Target, a PepSY domain-containing protein from Paenibacillus (possibly a single domain of it): MSELRKEVTEEEVKQIALQHIAQNPSNTFNYHFMSINKSINRYPCWSVIFETRTFNGDLVDGPLVLGIDEYGEIIFIG

Starting binder, a nanobody (VHH) of 113 residues: QVQLQESGGGLVQPGGSLRLSCAASGTDISLTYLGWYRQAPGKERELVASITNDDIPRYAESVEGRFTISRDNVKNTLYLQMNSLKPEDTAMYYCRDFFEMSWGQGTQVTVSS

Folding the sequences together gives this model.
């Protein structure tokens, strides 16, 4: 459903990020939600942080960062 | 704007120590989520250590017990204390601010006999 240009809430951002992870699973890592923050310094956007762990639970690589803008669009993955 | 500047790299013998610094501007380092990465020639950039905005450190297995991540909120600076250095630690080291999605330019660490 298309929405009028409403700004997303923190909870909506978290759900968007979790949905992205669910739709884009890794064959080699598990992603674990760690934290979420809204930045106003660089560009108003949310950062959602996921740790990457082996299936045995060991911390590897990462974390993965999703940048999500004020309207819920994922604008950064890294 | 957020800027991160690494320093403290250099040439050191195996078993030696170095402390890397990452001076930040345009952000309050005490409120952010930070990390150190390294990239050796021909390899992908890898996480070395991170510290959450609540000061909880995490370490890659290869450096745990030898490296310590910390921050100095007065100097707005992130540190990586590297002890018992090995040739395998030779790499370009980068700091990263995860909340601000920004990287430093790197500082070279070379561990050679």
């Amino acid at each position: 459903m298309s929405e009028l240009r409403k700004e997303v809430t923190e909870e909506e951002v978290k759900q968007i990020a979790l949905q992205h992870i669910a739709q884009n699973p890794s064959n080699t890592f598990n992603y674990h939600f760690m934290s979420i923050n809204k930045s106003i310094n660089r560009y108003p956007c949310w950062s959602v942080i996921f740790e990457t762990r082996t299936f045995n639970g060991d911390l590897v690589d990462g974390p993965l960062v999703l940048g999500i803008d004020e309207y819920g669009e994922i604008i950064f993955i890294g | 704007q957020v800027q991160l500047q690494e320093s403290g790299g250099g040439l050191v013998q195996p078993g030696g120590s170095l402390r890397l610094s990452c001076a930040a501007s345009g952000t309050d380092i005490s409120l952010t989520y930070l990390g150190w990465y390294r990239q050796a020639p021909g390899k992908e950039r890898e996480l070395v250590a991170s510290i959450t905005n609540d000061d909880i450190p995490r370490y890659a297995e290869s450096v745990e017990g030898r490296f310590t991540i910390s921050r100095d909120n007065v100097k707005n600076t992130l540190y990586l204390q590297m002890n018992s250095l090995k040739p395998e630690d030779t790499a370009m080291y980068y700091c990263r601010d995860f909340f601000e999605m920004s990287w430093g330019q790197g500082t070279q660490v070379t561990v050679s006999s």

The site lay across the target's strands and their adjoining loops. The strands presented a polar stretch, Ser35, Asn37, Ser39 and Ser47, alongside a more hydrophobic surface that included Cys45, Ile49, Val65, Gly67, Ile75 and Phe76. One loop contributed Asn41 and Arg42. Another contributed Asp58, Leu59, Asp61, Gly62 and Pro63, near the charged strand residues Glu51 and Arg53. Residues are numbered sequentially along each chain, without an antibody numbering scheme. Every structure and every effect on binding described here was computed, and none was measured.

In the starting model, the binder's CDR3 laid Phe98, Phe99, Glu100 and Met101 across this surface. Its CDR1 residue Tyr33 rested on target Ile49, its CDR2 residue Arg58 reached target Glu51, and its framework residues Tyr37 and Leu47 met the target loop around Gly62. Each trial made one substitution in the template, meaning the best design up to that point.

Judged against the starting template, R58T in CDR2 conferred diminished predicted binding. The binder's Arg58 had formed a salt bridge with target Glu51 and leaned on Leu59, while also sitting close to the like charge of Arg53. Threonine is short, uncharged and branched near the backbone, so it could not be expected to reproduce that reach. The variant could not be placed reliably on the target, however, and the decline could not be traced to any particular lost contact.

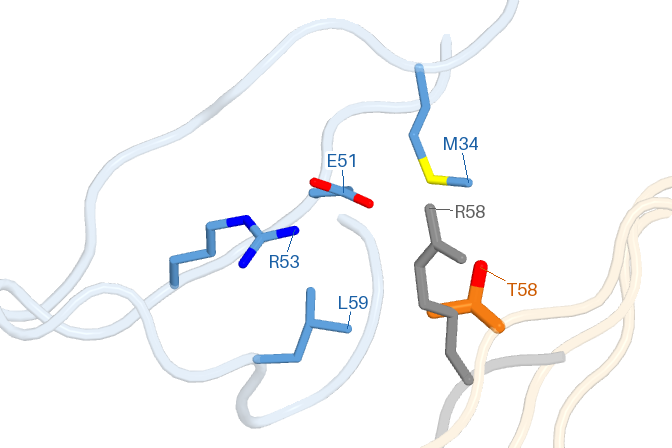
R58T is shown with target Met34, Glu51, Arg53 and Leu59, with the old side chain in gray, the new one in orange and target residues in blue, as in all the close-ups. The close-ups each come from a single predicted structure, whose polar contacts are dashed; only those that persist from model to model count as bonds in the text.

In CDR3, F99R rendered the binder less potent at binding the target in the prediction. The ring of Phe99 had lain against target Ser35, Asn37 and Ile49, and its backbone had hydrogen-bonded to Ser47. Arginine gave no dependable model of the complex. Although this patch was partly polar, a flexible, charged chain was probably a poor stand-in for a flat ring, particularly beside the hydrophobic Ile49.

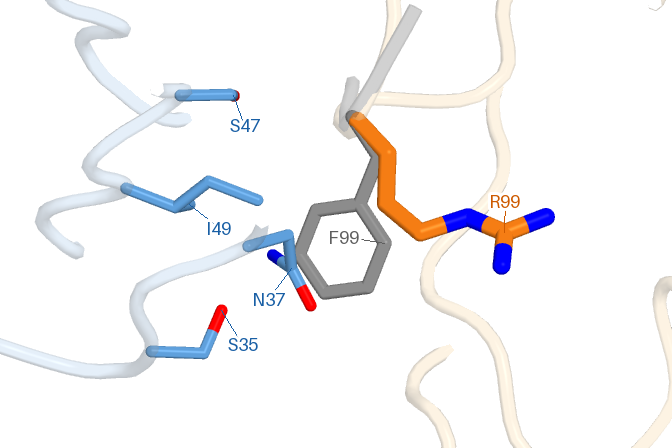
F99R is shown with target Ser35, Asn37, Ser47 and Ile49.

The next trial returned to CDR2 with R58G: essentially no change in predicted binding, and the template was kept. Glycine made no persistent contact with the target, so both the salt bridge to Glu51 and the unfavorable approach to Arg53 disappeared. Elsewhere, binder Glu100 settled against target Ser39, and the backbone of binder Met101 gained a hydrogen bond to target Arg42. The salt bridge thus appeared dispensable, perhaps because the nearby repulsion had offset it or the new contacts compensated. Its loss alone could not explain why threonine had fared worse.

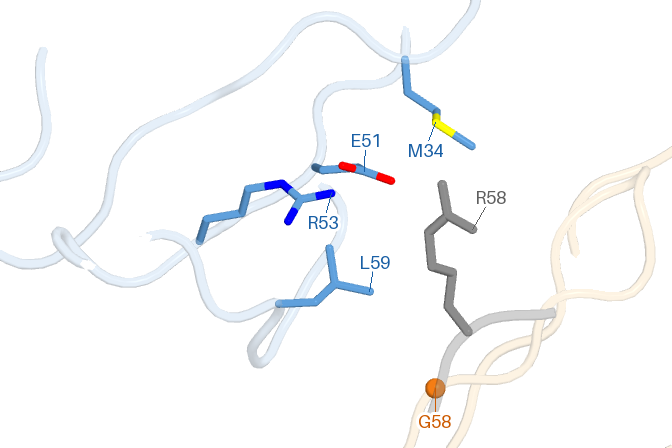
R58G is shown with target Met34, Glu51, Arg53 and Leu59.

What the F99W variant did to predicted binding, relative to the template, was reduce it. Tryptophan preserved the aromatic character of Phe99, but its binding mode was left uncertain. Aromaticity alone was evidently insufficient, and the larger indole may not have fitted against target Ser35, Asn37 and Ile49 while keeping the binder's backbone within reach of Ser47.

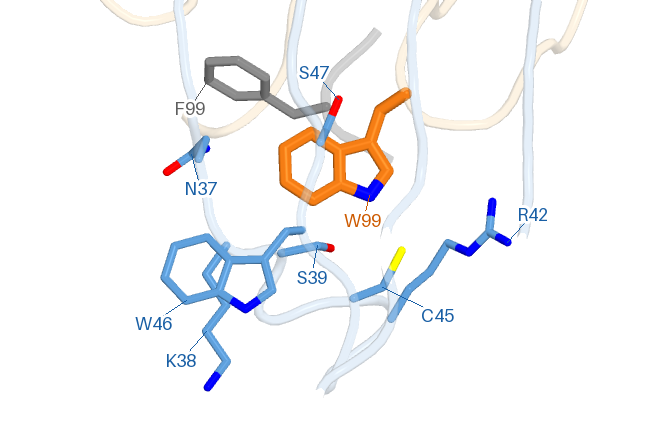
F99W is shown with target Asn37, Lys38, Ser39, Arg42, Cys45, Trp46 and Ser47.

Against the same template, E100D in CDR3 conferred weaker computed binding. The binder's Glu100 had hydrogen-bonded to target Ser39 and Asn41, and the aspartate variant found no convincing placement. Since aspartate carries the same charge on a chain shorter by one methylene, the result suggested that the carboxylate's reach mattered.

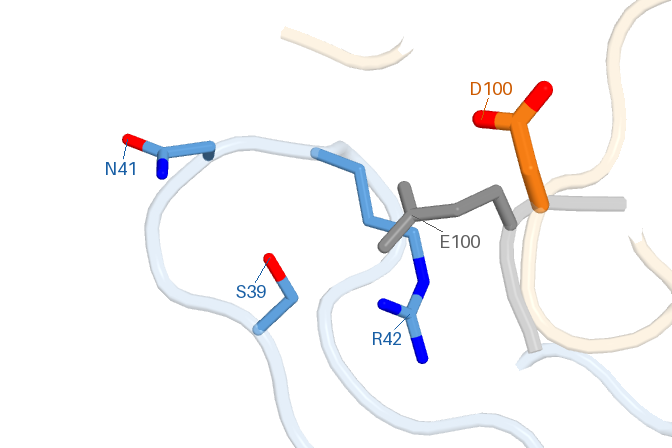
E100D is shown with target Ser39, Asn41 and Arg42.

The F99L substitution left the binder less potent in the prediction. Leucine kept the position hydrophobic but offered a smaller, branched surface to target Ser35, Asn37 and Ile49, and the resulting complex was too uncertain to inspect. With charged, larger and smaller replacements all faring worse, the size and flat shape of phenylalanine seemed to be what suited this patch.

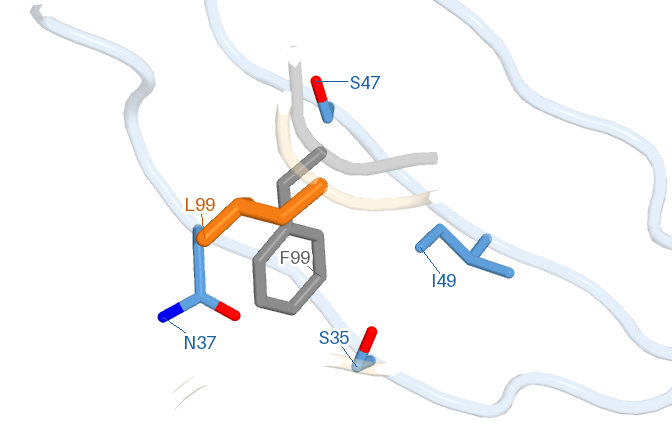
F99L is shown with target Ser35, Asn37, Ser47 and Ile49.

Further along CDR3 came M101W: a far better predicted binder, which became the new template. Met101 had touched target Val65, Gly67 and Phe76. Tryptophan gave up Val65 but kept Gly67 and Phe76, spread onto Arg42, Cys45 and Ile75, and formed a hydrogen bond with Ser47. Binder Tyr33 also came to rest on target Ser35, and binder Arg58 on target Glu51. Because glycine has no side chain, Gly67 plausibly left room for a broad ring to lie close to the strand among hydrophobic neighbors. The indole could cover that space and offer its NH to a serine hydroxyl, which methionine could not do.

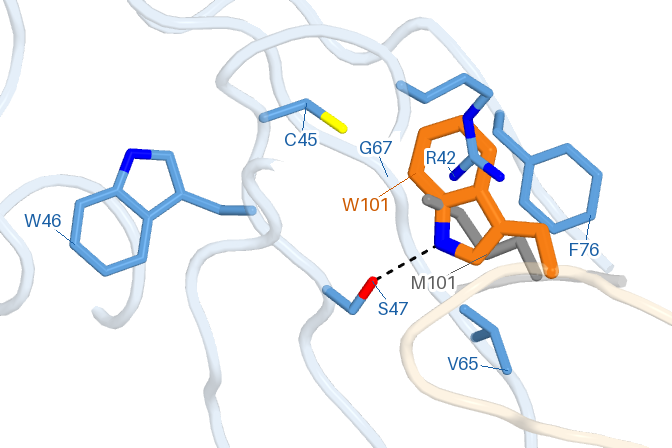
M101W is shown with target Arg42, Cys45, Trp46, Ser47, Val65, Gly67 and Phe76.

What W101K did to modelled binding, relative to this new template, was reduce it sharply. No trustworthy arrangement of the complex emerged. Lysine is long, like methionine, but it lacks the broad face that tryptophan had laid over target Cys45, Gly67, Ile75 and Phe76. It would also have brought a positive charge onto a largely nonpolar patch beside target Arg42, which probably added to the cost.

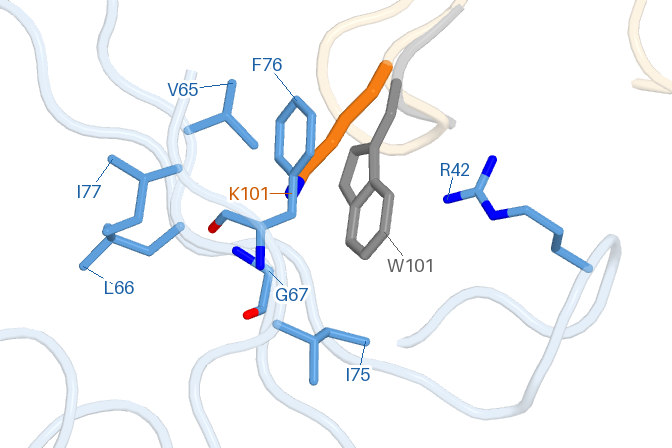
W101K is shown laid onto the earlier design's pose, with target Arg42, Val65, Leu66, Gly67, Ile75, Phe76 and Ile77.

Judged against the template, N53Y in CDR2 conferred greatly diminished predicted binding. The binder's Asn53 had hydrogen-bonded to target Ser35, and with tyrosine the binder had no well-defined position on the target. Tyrosine can also hydrogen-bond, but its hydroxyl sits at the far end of a bulky ring. A compact polar group probably fitted better here, since binder Tyr33 and Phe99 already crowded around the same serine.

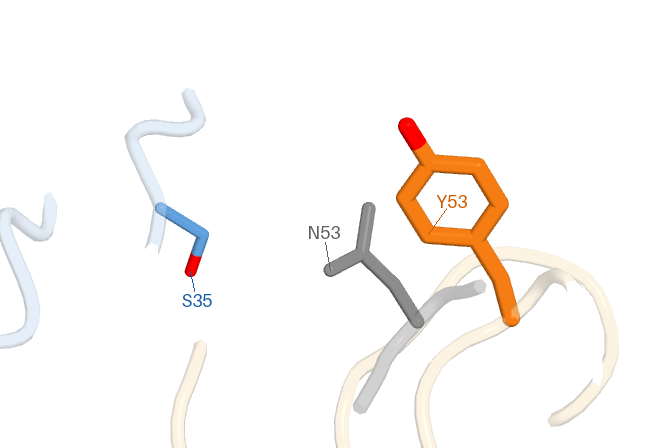
N53Y is shown with target Ser35.

Back in CDR3, F98L rendered the binder more potent in the prediction, and it was carried forward alongside Trp101. Phe98 had rested on target Pro63 and Val65, and leucine kept both while adding Ile49. Around it, binder Tyr37 closed onto target Gly62, binder Arg96 gained a hydrogen bond to the backbone of target Pro63, and the backbone of binder Phe99 gained one to target Arg42. The branched aliphatic chain seemed to nest among these aliphatic target residues better than a rigid ring had, perhaps letting its neighbors settle closer.

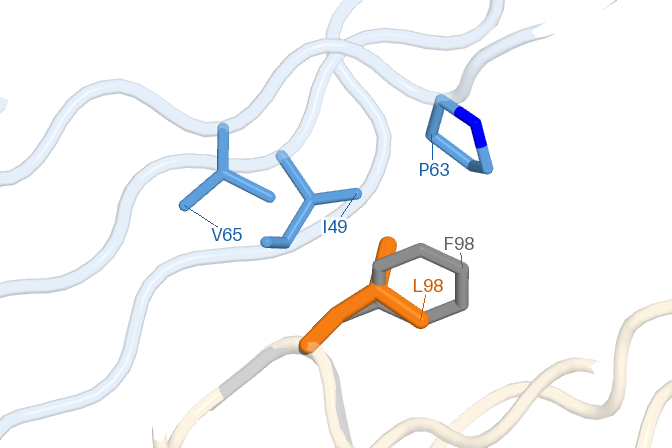
F98L is shown with target Ile49, Pro63 and Val65.

In CDR1, the next substitution was T32S: a better predicted binder, and it joined Leu98 and Trp101 in the template. Neither threonine nor serine touched the target consistently, and the only other change was the loss of the hydrogen bond between the backbone of binder Phe99 and target Arg42. The contacts did not explain the gain. An indirect effect on the loop carrying binder Tyr33 was possible but remained a guess.

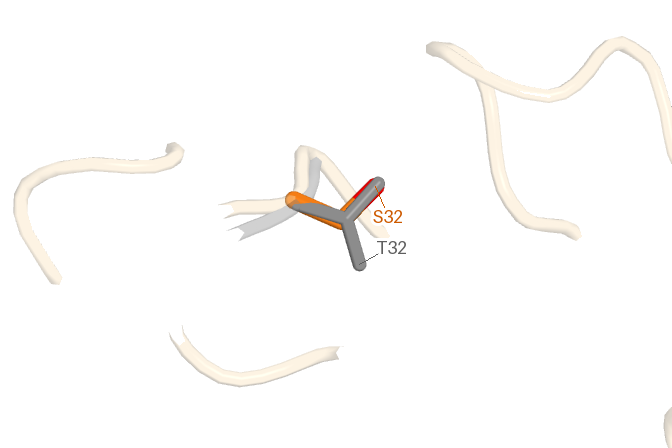
T32S is shown, with no target residue close enough to be drawn.

What F99L did to predicted binding, when tried again on this updated template, was reduce it greatly. This time the complex could be examined. Leucine retained the contacts with target Asn37 and Ile49 and the backbone hydrogen bond to Ser47, but it no longer reached Ser35. Binder Tyr33 lost Ser35 as well, binder Asn53 moved its hydrogen bond from Ser35 to Asn37, and binder Trp101 lost target Cys45. A new hydrogen bond from binder Glu100 to the backbone of target Ile40 did not make up the difference. The phenyl ring therefore appeared to help hold several neighbors in register, besides making contacts of its own.

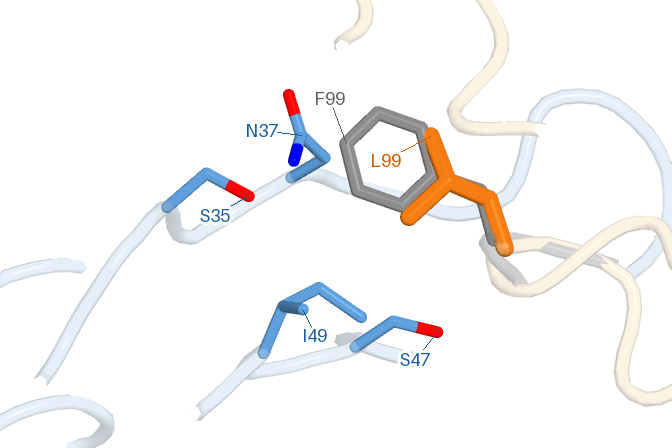
F99L in the updated template is shown with target Ser35, Asn37, Ser47 and Ile49.

Compared with the template, G26E in CDR1 conferred no real change in computed binding and was not adopted. Glycine and glutamate alike only grazed target Asn41. The backbone of binder Phe99 regained its hydrogen bond to target Arg42, while binder Arg58 stopped packing against target Glu51. The position seemed peripheral enough to accept a charge without profiting from it.

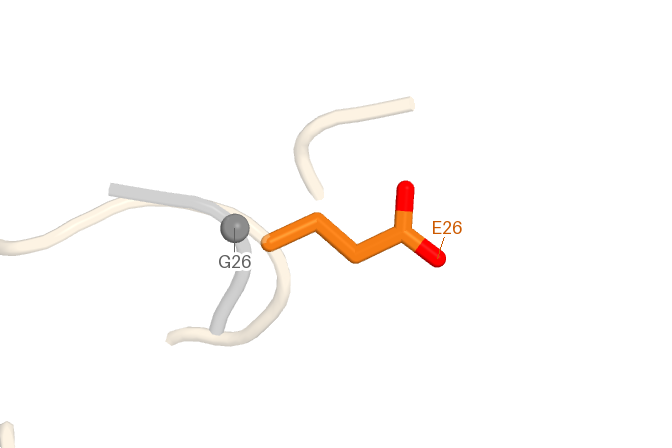
G26E is shown, with no target residue close enough to be drawn.

Next to it, T27H rendered the binder neither more nor less potent in the prediction, and threonine stayed. The binder's Thr27 had hydrogen-bonded to target Asn41, whereas histidine merely brushed it. That bond apparently contributed little, as is common at the rim of an interface, where water can take the place of either partner.

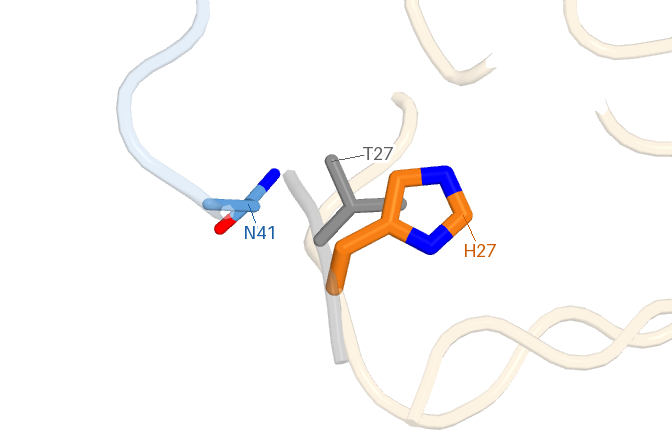
T27H is shown with target Asn41.

At the base of CDR3 came R96I: a far worse predicted binder. Arg96 had hydrogen-bonded to the backbone of target Pro63, and the isoleucine variant yielded no reliable docking. A short hydrocarbon side chain has neither the length nor the donor groups to engage a backbone carbonyl. The missing bond was a likely contributor, though a change in how the CDR3 loop was supported could not be excluded.

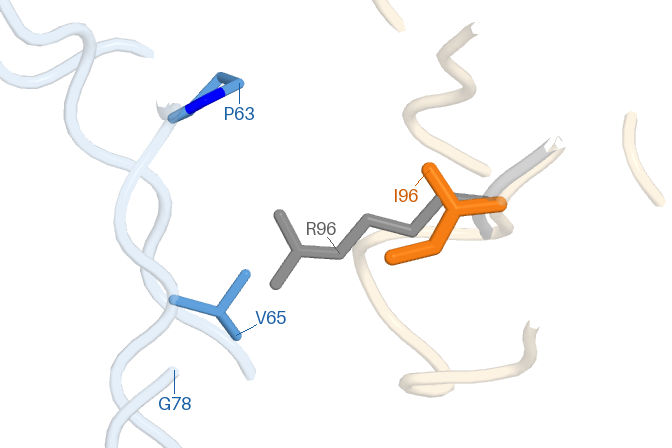
R96I is shown laid onto the earlier design's pose, with target Pro63, Val65 and Gly78.

What the E100S variant did to modelled binding, relative to the template, was lower it. The binder's Glu100 had by now hydrogen-bonded to target Ser39 and Asn41, lain against Asn41, and bonded through its backbone to Arg42. Serine kept only a glancing contact with Asn41. Binder Thr27 also lost its hydrogen bond to Asn41, and binder Phe99 slipped off target Ser35. A small hydroxyl seemed unable to span the gap and secure this edge of the site.

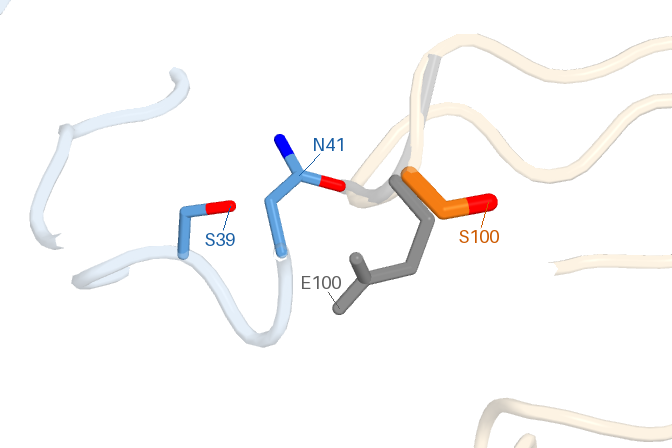
E100S is shown with target Ser39 and Asn41.

Judged against the same template, a repeat of E100D conferred diminished predicted binding. Aspartate held on to the hydrogen bond with target Asn41 but lost the packing against it, along with the bonds to Ser39 and Arg42. Binder Arg58 also ceased to pack on target Glu51. This supported the earlier inference that negative charge alone was not enough, and that glutamate's length let it engage Ser39 and Asn41 together.

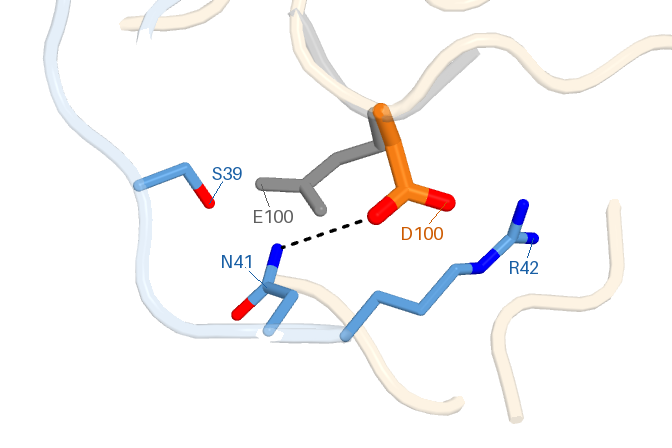
E100D in the updated template is shown with target Ser39, Asn41 and Arg42.

The CDR3 substitution L98E rendered the binder much less potent in the prediction. Of the target residues that leucine had touched, glutamate kept Val65 and lost Ile49 and Pro63. Binder Tyr33 also came away from Pro63, and binder Arg96 lost its hydrogen bond to that residue's backbone, while binder Leu47 gained a contact with target Gly62. A carboxylate is costly to strip of water among nonpolar side chains, and it probably loosened the whole cluster around Pro63.

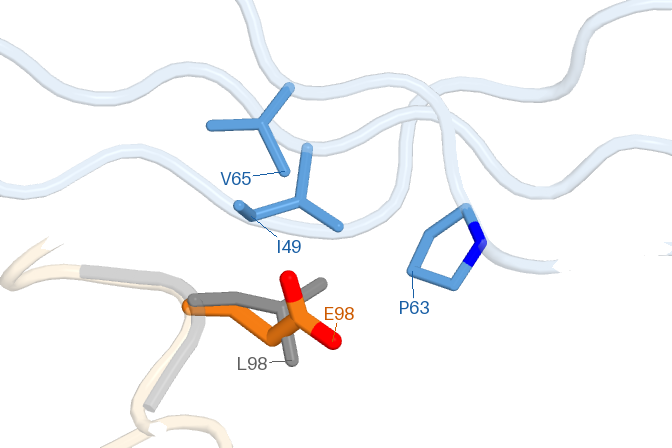
L98E is shown with target Ile49, Pro63 and Val65.

The best design overall combined M101W, F98L and T32S. It was predicted to bind far better than the starting nanobody, and its interface was modelled with confidence.

Final sequence: QVQLQESGGGLVQPGGSLRLSCAASGTDISLSYLGWYRQAPGKERELVASITNDDIPRYAESVEGRFTISRDNVKNTLYLQMNSLKPEDTAMYYCRDLFEWSWGQGTQVTVSS

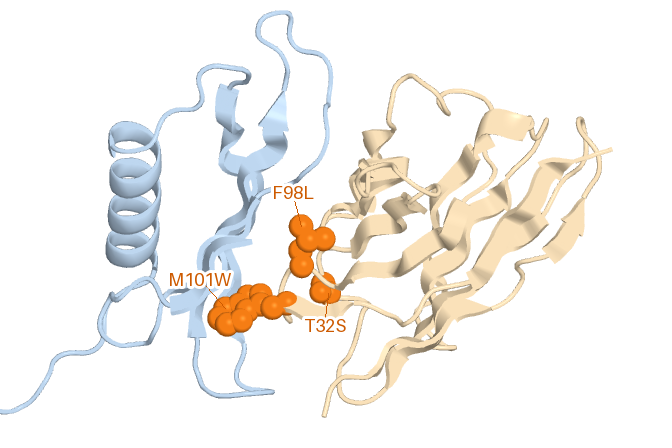
The whole final complex is shown with the target in pale blue, the binder in pale orange and the side chains that differ from the start as orange spheres.

For this target, the predictions favored an interface carried by the binder's CDR3, with a distinct kind of side chain at each position. Position 101 did best with tryptophan, covering target Cys45, Gly67, Ile75 and Phe76 and hydrogen-bonding to Ser47. Position 99 needed phenylalanine over target Ser35, Asn37 and Ile49, and position 98 preferred the aliphatic leucine among Ile49, Pro63 and Val65. Around this core, the favored polar residues were a long donor, Arg96, for the backbone of target Pro63, a full-length Glu100 for target Ser39 and Asn41, and a compact Asn53 in CDR2 for target Ser35. Serine was preferred to threonine at binder position 32, for reasons the contacts did not reveal. Binder Tyr33, Tyr37 and Leu47 also lined the interface but were never varied.

The predictions disfavored the charged residues tried at binder positions 98, 99 and 101, a larger or smaller replacement for Phe99, a shorter side chain at 100, a bulky ring at 53 and a short hydrophobic residue at 96. Positions 26 and 27 tolerated the changes tried without gaining from them, and position 58 accepted glycine but not threonine. The largest predicted gain came from matching a broad aromatic side chain to the hydrophobic patch around target Gly67.